# Binder design against a molluscan RNase H-like domain

This site poses a mixed chemical problem: a binder must cover a largely hydrophobic helix, satisfy the backbone hydrogen-bonding groups of a strand, and accommodate the lysines and arginine around them. The target is a reverse transcriptase RNase H-like domain-containing protein from a mollusc, possibly represented here by a single domain.

Target sequence: MTKKGKPNRLEWSESAEHAFQSLKQALVKFPILKLPDIGQMFILQTDASNRGIGAVLLQHSGNEKLPVAYAGRKLKESEQNYATIEKECLAIIWAVSKFQRYLYGAEFLLETDHKPLIYLHQAKVNNARLMRWALSLQPYRFRLMSIKGKENVGADSLSRI

Starting minibinder: DSEEIRRRMRDIRAGLKGVYKALEEMDPDSEDAKEFRFLANQGEHVLEALQALEENGEVVVAF

Here is the predicted structure of the unmutated complex.
């Protein structure tokens, strides 16, 4: 008990450790973010659910991909009525906007469960909303890679907040 | 829901208070202080994101 004054060096160290672990525990559902390295390629993962959209921005650190940012939101009432593939398109265009300061000006890797951009390109001819979405992506350079749902756990989880 | 969000914010604020208090007694150039500041910065970002989630239904955590 340290109520009578400053702890000695050993007790101070234990009190500092307790404070550190307490904050770490309070953050348990939020992954510790790697500090972004602007010179290294970013990886953007996106996903959508019936009720939300989510995204994780990552970079390689050695043989692993580590998160540097993440975002998610609930779908608006009008958006909940979109087709599943349209919700996935929305997740992409929303995510690049949210992470613009990392993604603009350099090529990034876009990883997603489905191929919503093929749909977006084909469907925009007949849909003004999809055309505006397609145009919003034009300033960005990226490579598209399809990934499976089990590999997209972070973005999927954020879509379900 | 709103109540769980508020509870998490309270826990994070309490944790941040403890970490900042510990930092006051550390050598600011030490590796321990750097690690504590890094975790505190993570906590501040999450807290800001939870406030936005409560107000606007949106989470963004980024440097």
């Amino acid at each position: 008990m340290t109520k009578k004054g400053k702890p000695n060096r050993l007790e101070w160290s234990e009190s500092a450790e307790h404070a550190f672990q307490s904050l770490k525990q309070a953050l348990v559902k939020f992954p510790i973010l790697k500090l972004p390295d602007i010179g290294q390629m970013f990886i953007l993962q996106t996903d959508a659910s019936n009720r939300g959209i989510g995204a994780v921005l990552l970079q390689h650190s050695g043989n692993e991909k580590l998160p540097v940012a993440y975002a998610g939101r609930k779908l608006k009432e009008s958006e909940q009525n979109y087709a599943t593939i349209e919700k996935e398109c929305l997740a992409i265009i929303w995510a690049v906007s949210k992470f613009q300061r990392y993604l603009y000006g350099a090529e990034f890797l876009l990883e997603t469960d489905h191929k919503p951009l093929i749909y977006l390109h084909q469907a925009k001819v007949n849909n003004a909303r999809l055309m505006r979405w397609a145009l919003s992506l034009q300033p960005y350079r990226f490579r598209l890679m399809s990934i499976k749902g089990k590999e997209n756990v972070g973005a999927d989880s954020l879509s379900r907040i | 829901d709103s109540e769980e969000i508020r509870r998490r914010m309270r826990d994070i604020r309490a944790g941040l208070k403890g970490v900042y208090k510990a930092l006051e007694e550390m050598d600011p150039d030490s590796e321990d202080a750097k690690e504590f500041r890094f975790l505190a910065n993570q906590g501040e970002h999450v807290l800001e994101a939870l406030q936005a989630l409560e107000e606007n239904g949106e989470v963004v955590v980024a440097f």

The 63-residue binder lays two helices against the target helix and pairs a short strand with the target strand. All structures and binding effects described here come from a prediction model, and none has been measured in a laboratory. Each variant is built from and compared with the reference, the best design so far.

## 1. A62V

The swap A62V, in the binder's terminal loop, has a negative predicted effect. Valine keeps alanine's contact with target Y102 and adds target A69, but binder F63 loses its backbone hydrogen bond to Y102. The branched side chain may shift the tail at a cost that the extra packing does not repay.

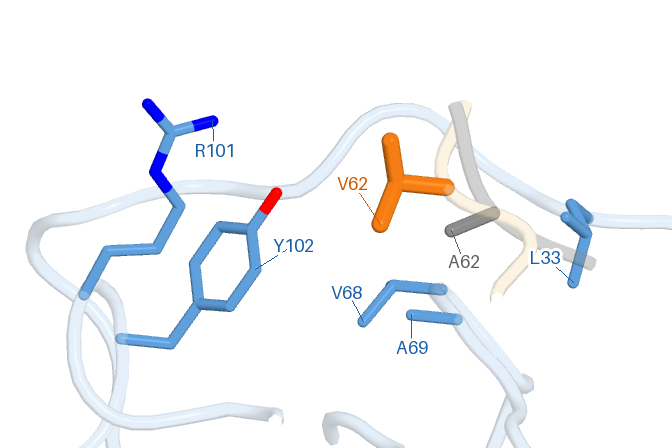
A62V beside target A69, R101 and Y102, with the old side chain gray, the new one orange and target residues blue. Only one of the repeated predictions is pictured each time, with dashes for its possible hydrogen bonds; the text follows the consensus of the predictions, so the two can differ.

## 2. F36V and G43I

Combining F36V and G43I in helix 2 gives a much poorer predicted binder. In the reference, F36 rests on target A16 and F20, and G43 grazes target L27. The variant cannot be placed reliably, so lost aromatic packing and crowding at position 43 are only possible explanations.

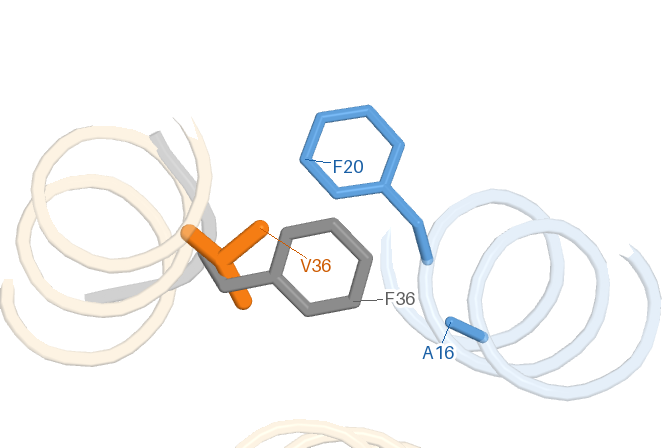
F36V near target A16 and F20, with the variant laid onto the reference pose.

## 3. V59Q and V61I

With V59Q and V61I in the strand, the predicted effect is strongly negative. The original valines pair through their backbones with target G72 and Y70, respectively, and V61 also lies against target L33 and Y70. The new side chains may disturb this pairing, but the variant's binding geometry is too uncertain to tell.

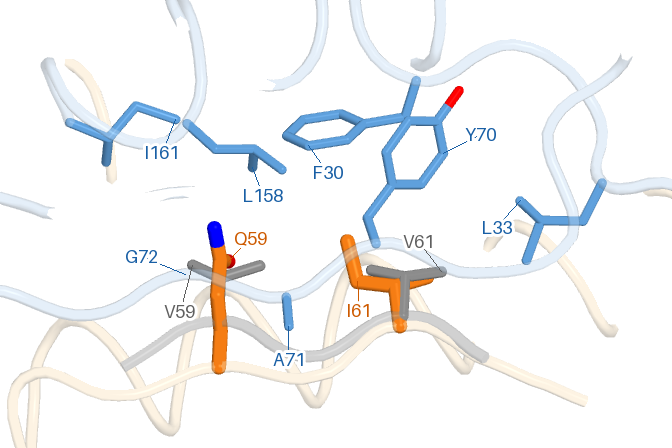
V59Q and V61I with target L33, Y70, A71 and G72.

## 4. R8G

R8G, in helix 1, makes a poorer predicted binder. Arginine leans on target K29 despite their shared positive charge, whereas glycine has no lasting target contact. Any relief from repulsion seems outweighed by lost packing or by glycine's weak tendency to form a helix.

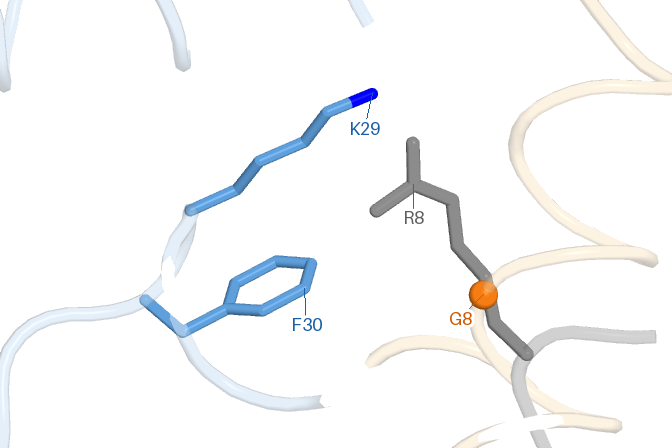
R8G near target K29 and F30.

## 5. V59F

The strand swap V59F has a positive predicted effect and enters the reference. Phenylalanine retains valine's backbone hydrogen bond with target G72 and adds packing against target Y70, A71, G72, L158 and I161. The ring appears to fill a hydrophobic patch between the target's strand and its C-terminal region that valine is too short to cover.

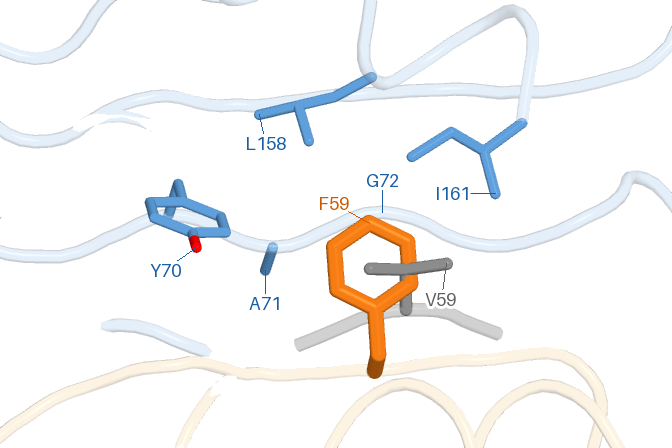
V59F among target Y70, A71, G72, L158 and I161.

## 6. E35F

E35F, in helix 2, yields a much poorer predicted binder. Both glutamate and phenylalanine only brush target F20, so the contacts do not explain the drop. Placing a ring near a target aromatic residue does not ensure that they pack together.

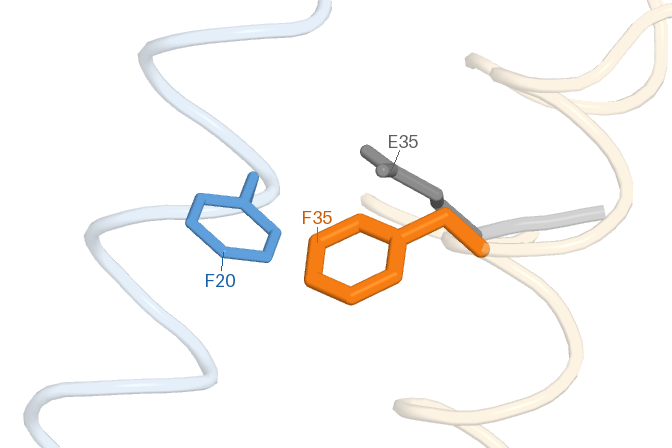
E35F beside target F20.

## 7. L16F and E25T

For L16F and E25T, both in helix 1, the predicted effect is strongly negative. Binder position 16 meets target L23 before and after, while position 25 has no persistent target contact in either form. A ring may fit less well than leucine, but the contacts reveal no clear cause.

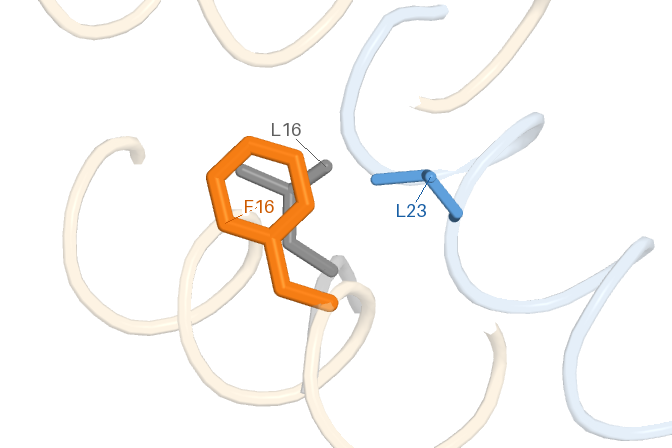
L16F beside target L23.

## 8. I12Y

The helix 1 variant I12Y is a far poorer predicted binder. Isoleucine sits against target A26 and L27, and with tyrosine no dependable complex emerges. The longer ring and its polar hydroxyl may be hard to accommodate on this aliphatic surface.

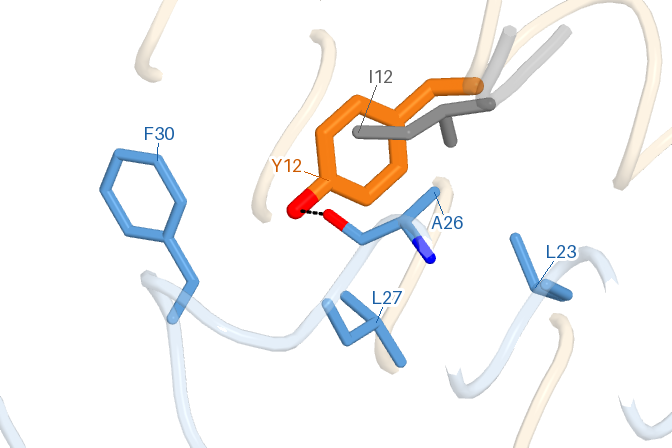
I12Y with target L23, A26, L27 and F30.

## 9. L39Q and Q42P

Together, L39Q and Q42P in helix 2 have a large negative predicted effect. L39 covers target F20, L23 and K24, while Q42 touches target I32 and hydrogen-bonds to the backbone of target L33. The variant's placement is unreliable. Either swap could be responsible, since glutamine brings polarity to a greasy patch and proline tends to break helices.

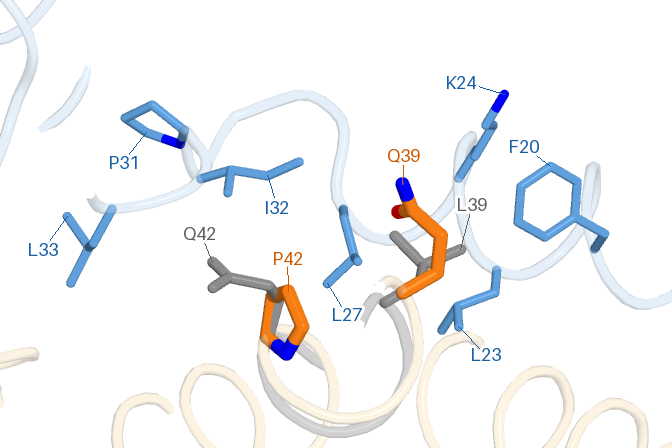
L39Q and Q42P with target F20, L23, K24, I32 and L33.

## 10. L50I and E58D

Pairing L50I in helix 2 with E58D in the strand produces a poorer predicted binder. Isoleucine only skims target F30, on which leucine rests. Aspartate keeps the contact with target R73 and the salt bridge to target K98 but no longer reaches target W94. Both conservative swaps reduce packing, which plausibly accounts for the decline.

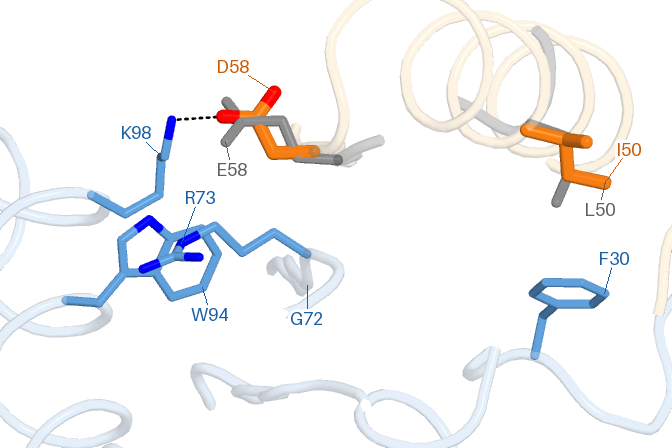
E58D and L50I with target F30, R73, W94 and K98.

## 11. A22E and Q42R

A22E in helix 1 and Q42R in helix 2 give a better predicted binder, and both are carried forward. Glutamate keeps alanine's contact with target A16 and adds packing and a hydrogen bond to target S15. Arginine stays on target I32, gains target L27, and exchanges glutamine's hydrogen bond to the target L33 backbone for bonds to the backbone of target L27 and F30. Its long side chain suits donation to carbonyls at a helix end.

Elsewhere, binder L53 gains target K74, while binder I12 and A62 lose target A26 and Y102, respectively. The new hydrogen bonds may drive the improvement, but neither swap can be credited alone.

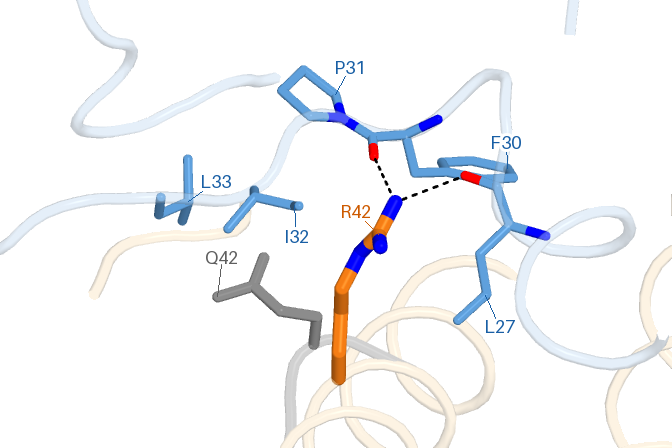
Q42R with target L27, F30, P31, I32 and L33.

## 12. G15L and L53I

The predicted effect of G15L in helix 1 with L53I in helix 2 is negative. Where glycine scarcely reaches target L23, leucine contacts both it and target S22. Position 53 moves from target K74 to I161. However, binder I12 loses target L27, and binder L50 and R42 lose their packing and backbone hydrogen bond, respectively, with target F30. The added bulk may displace the helices.

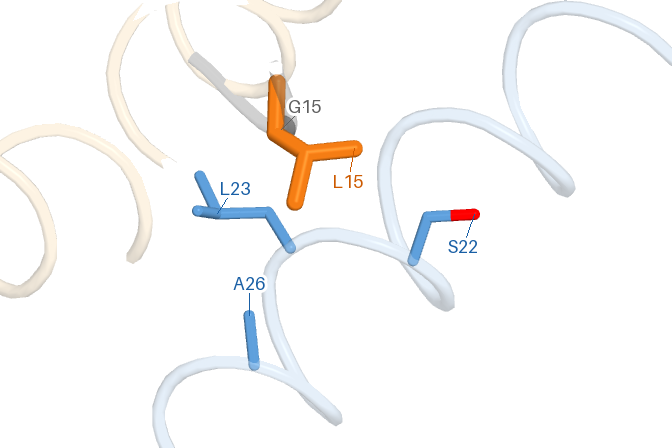
G15L near target S22, L23 and A26.

## 13. F36W and V60T

A variant carrying F36W in helix 2 and V60T in the strand is a much poorer predicted binder. Tryptophan keeps target A16 and F20 but loses target W12, while threonine touches target A71 as valine does. Binder E22 replaces binder D32 in hydrogen-bonding to W12 and stops packing against target S15. Binder V19 loses target A19, although binder E35 gains target F20. The larger ring may unsettle this end of the interface, but a cost from threonine cannot be excluded.

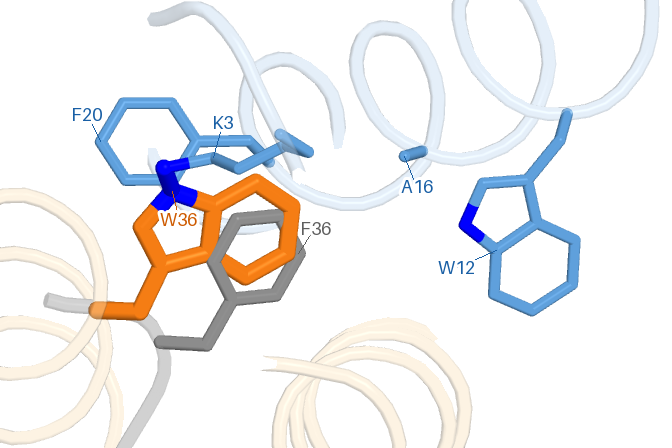
F36W with target K3, W12, A16 and F20.

## 14. F38A and L53K

F38A and L53K, both in helix 2, have a strongly negative predicted effect. F38 lightly touches target I32 and L53 lies against target K74, but neither replacement holds a target contact. Lysine may be repelled by K74, and alanine may give the binder's fold less support. New packing of binder R8 on target K29 and binder E58 on target W94 does not compensate.

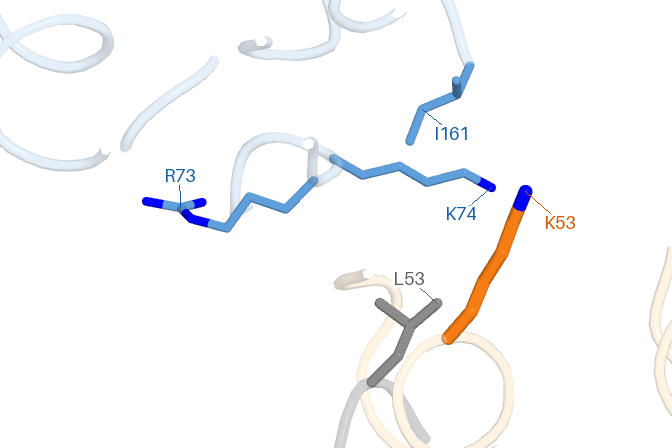
L53K near target R73, K74 and I161.

## 15. L39N and E58K

Introducing L39N in helix 2 and E58K in the strand makes a far poorer predicted binder. Asparagine only grazes target F20, L23, K24 and L27, whereas leucine sits firmly on the first three. Lysine still touches target R73 but replaces the salt bridge to target K98 with a close approach of like charges. Both changes look costly, even though binder I12 gains target A26 and binder E35 gains target F20.

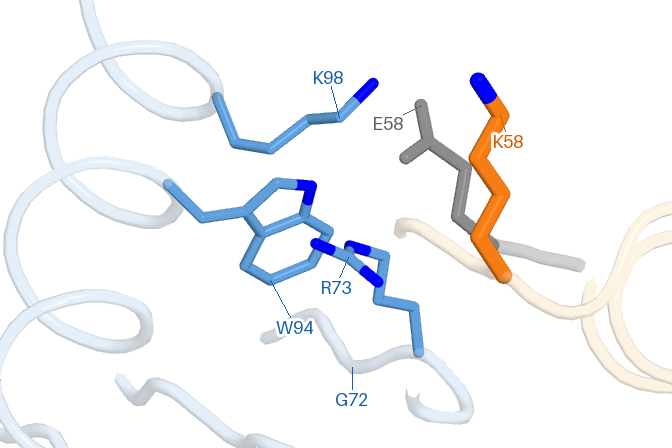
E58K with target G72, R73, W94 and K98.

## 16. L16W and V19Y

With L16W and V19Y in helix 1, the predicted effect is again strongly negative. Both original side chains meet target L23, and binder V19 also meets target A19. The model finds no trustworthy arrangement for the variant, perhaps because two large rings cannot fit between closely packed helices.

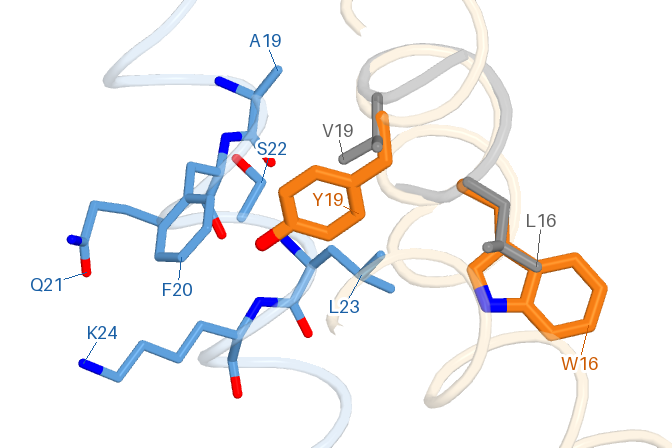
V19Y and L16W near target A19, F20 and L23, with the variant laid onto the reference pose.

## 17. F63L

F63L, at the binder's C terminus, gives a better predicted binder that becomes the reference. Phenylalanine packs only against target L33 in the preceding reference, whereas leucine reaches target L33, K34 and L35. The smaller, more flexible side chain seems to follow this loop more closely while remaining hydrophobic.

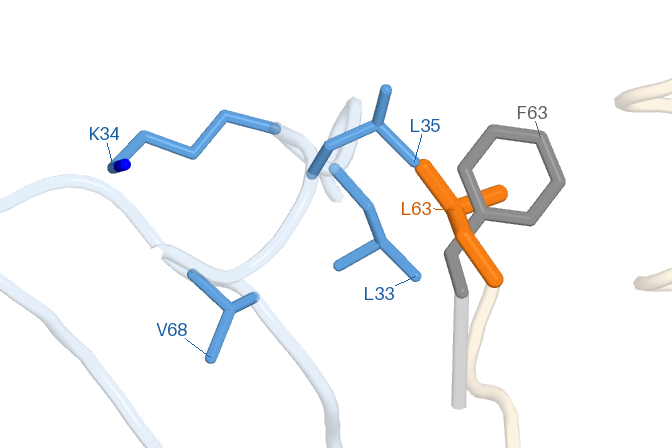
F63L with target L33, K34, L35 and V68.

## 18. L50N

The helix 2 swap L50N has a negative predicted effect. Leucine's contact with target F30 disappears, although binder I12 regains target A26. A short polar amide is probably a poor partner for that ring, consistent with the decline when isoleucine loosens the same contact in variant 10.

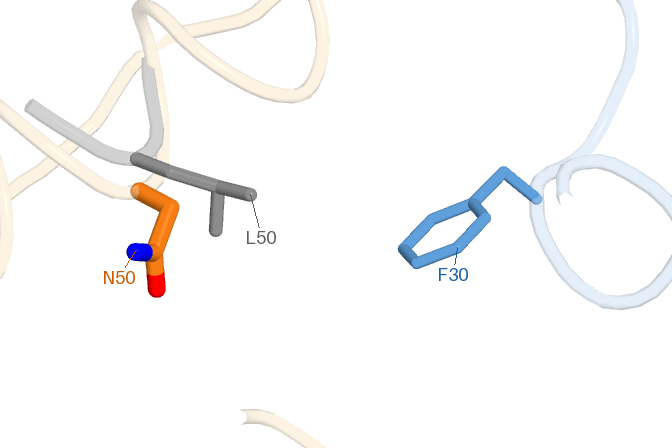
L50N beside target F30.

## 19. L53D

L53D, late in helix 2, results in a much poorer predicted binder. Leucine lies against target K74 and I161, while aspartate makes no sustained contact, even with the oppositely charged K74. Since lysine also loses contact here, the position appears to need nonpolar packing, and the isoleucine variant suggests that shape may matter too.

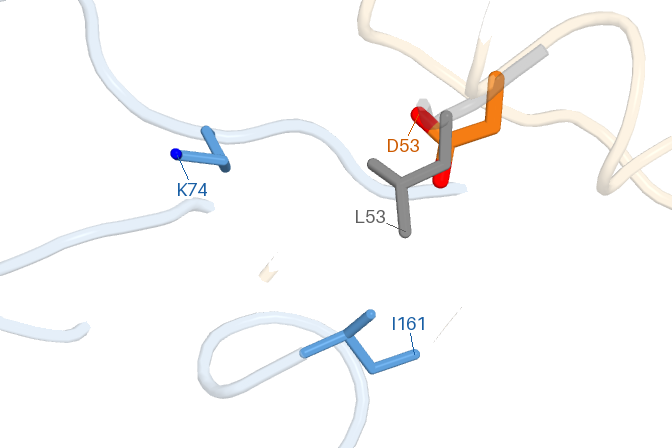
L53D near target K74 and I161.

## The final design

The best design is variant 17, which carries A22E, Q42R, V59F and F63L. It is a far better predicted binder than the start, and its interface is modelled with confidence.

Final sequence: DSEEIRRRMRDIRAGLKGVYKELEEMDPDSEDAKEFRFLANRGEHVLEALQALEENGEFVVAL

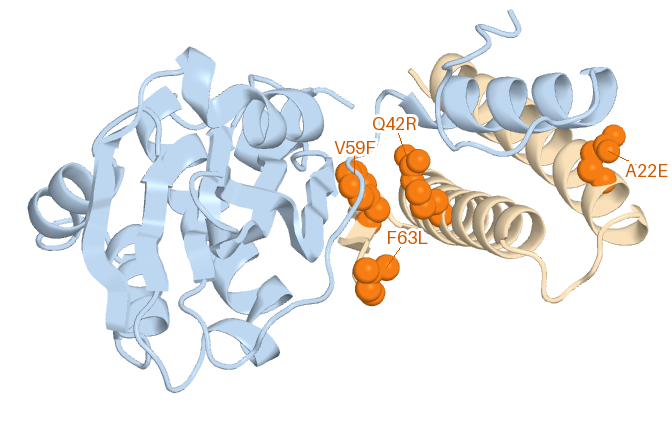
The final complex, with the target pale blue, the binder pale orange and side chains that differ from the start as orange spheres.

## What the predictions favor

Along the target surface from A16 to F30, the predictions favor closely fitted hydrophobic side chains: binder I12, L16 and V19 in helix 1, and F36, L39, V46 and L50 in helix 2. Polar residues suit the edges, where binder E22 hydrogen-bonds to target S15, binder D32 to target W12, and binder R42 to the backbone of target F30. The benefit of E22 and R42 is seen only as a pair.

Along the target strand, they favor backbone pairing through binder positions 57, 59 and 61, with an aromatic ring at 59 reaching target L158 and I161. Glutamate suits binder position 58 opposite target K98. Leucine suits position 53 against target K74 and I161, and position 63 against the target loop from L33 to L35.

The predictions disfavor larger rings at binder positions 12, 16, 19 and 36, polar residues at 39 and 50, either charge at 53, and a positive charge at 58, although several of these lessons rest on paired swaps. Glycine at 8, phenylalanine at 35 and valine at 62 each fare poorly alone. Added bulk is favored where it reaches uncovered hydrophobic surface while preserving the hydrogen bonds and packing already in place.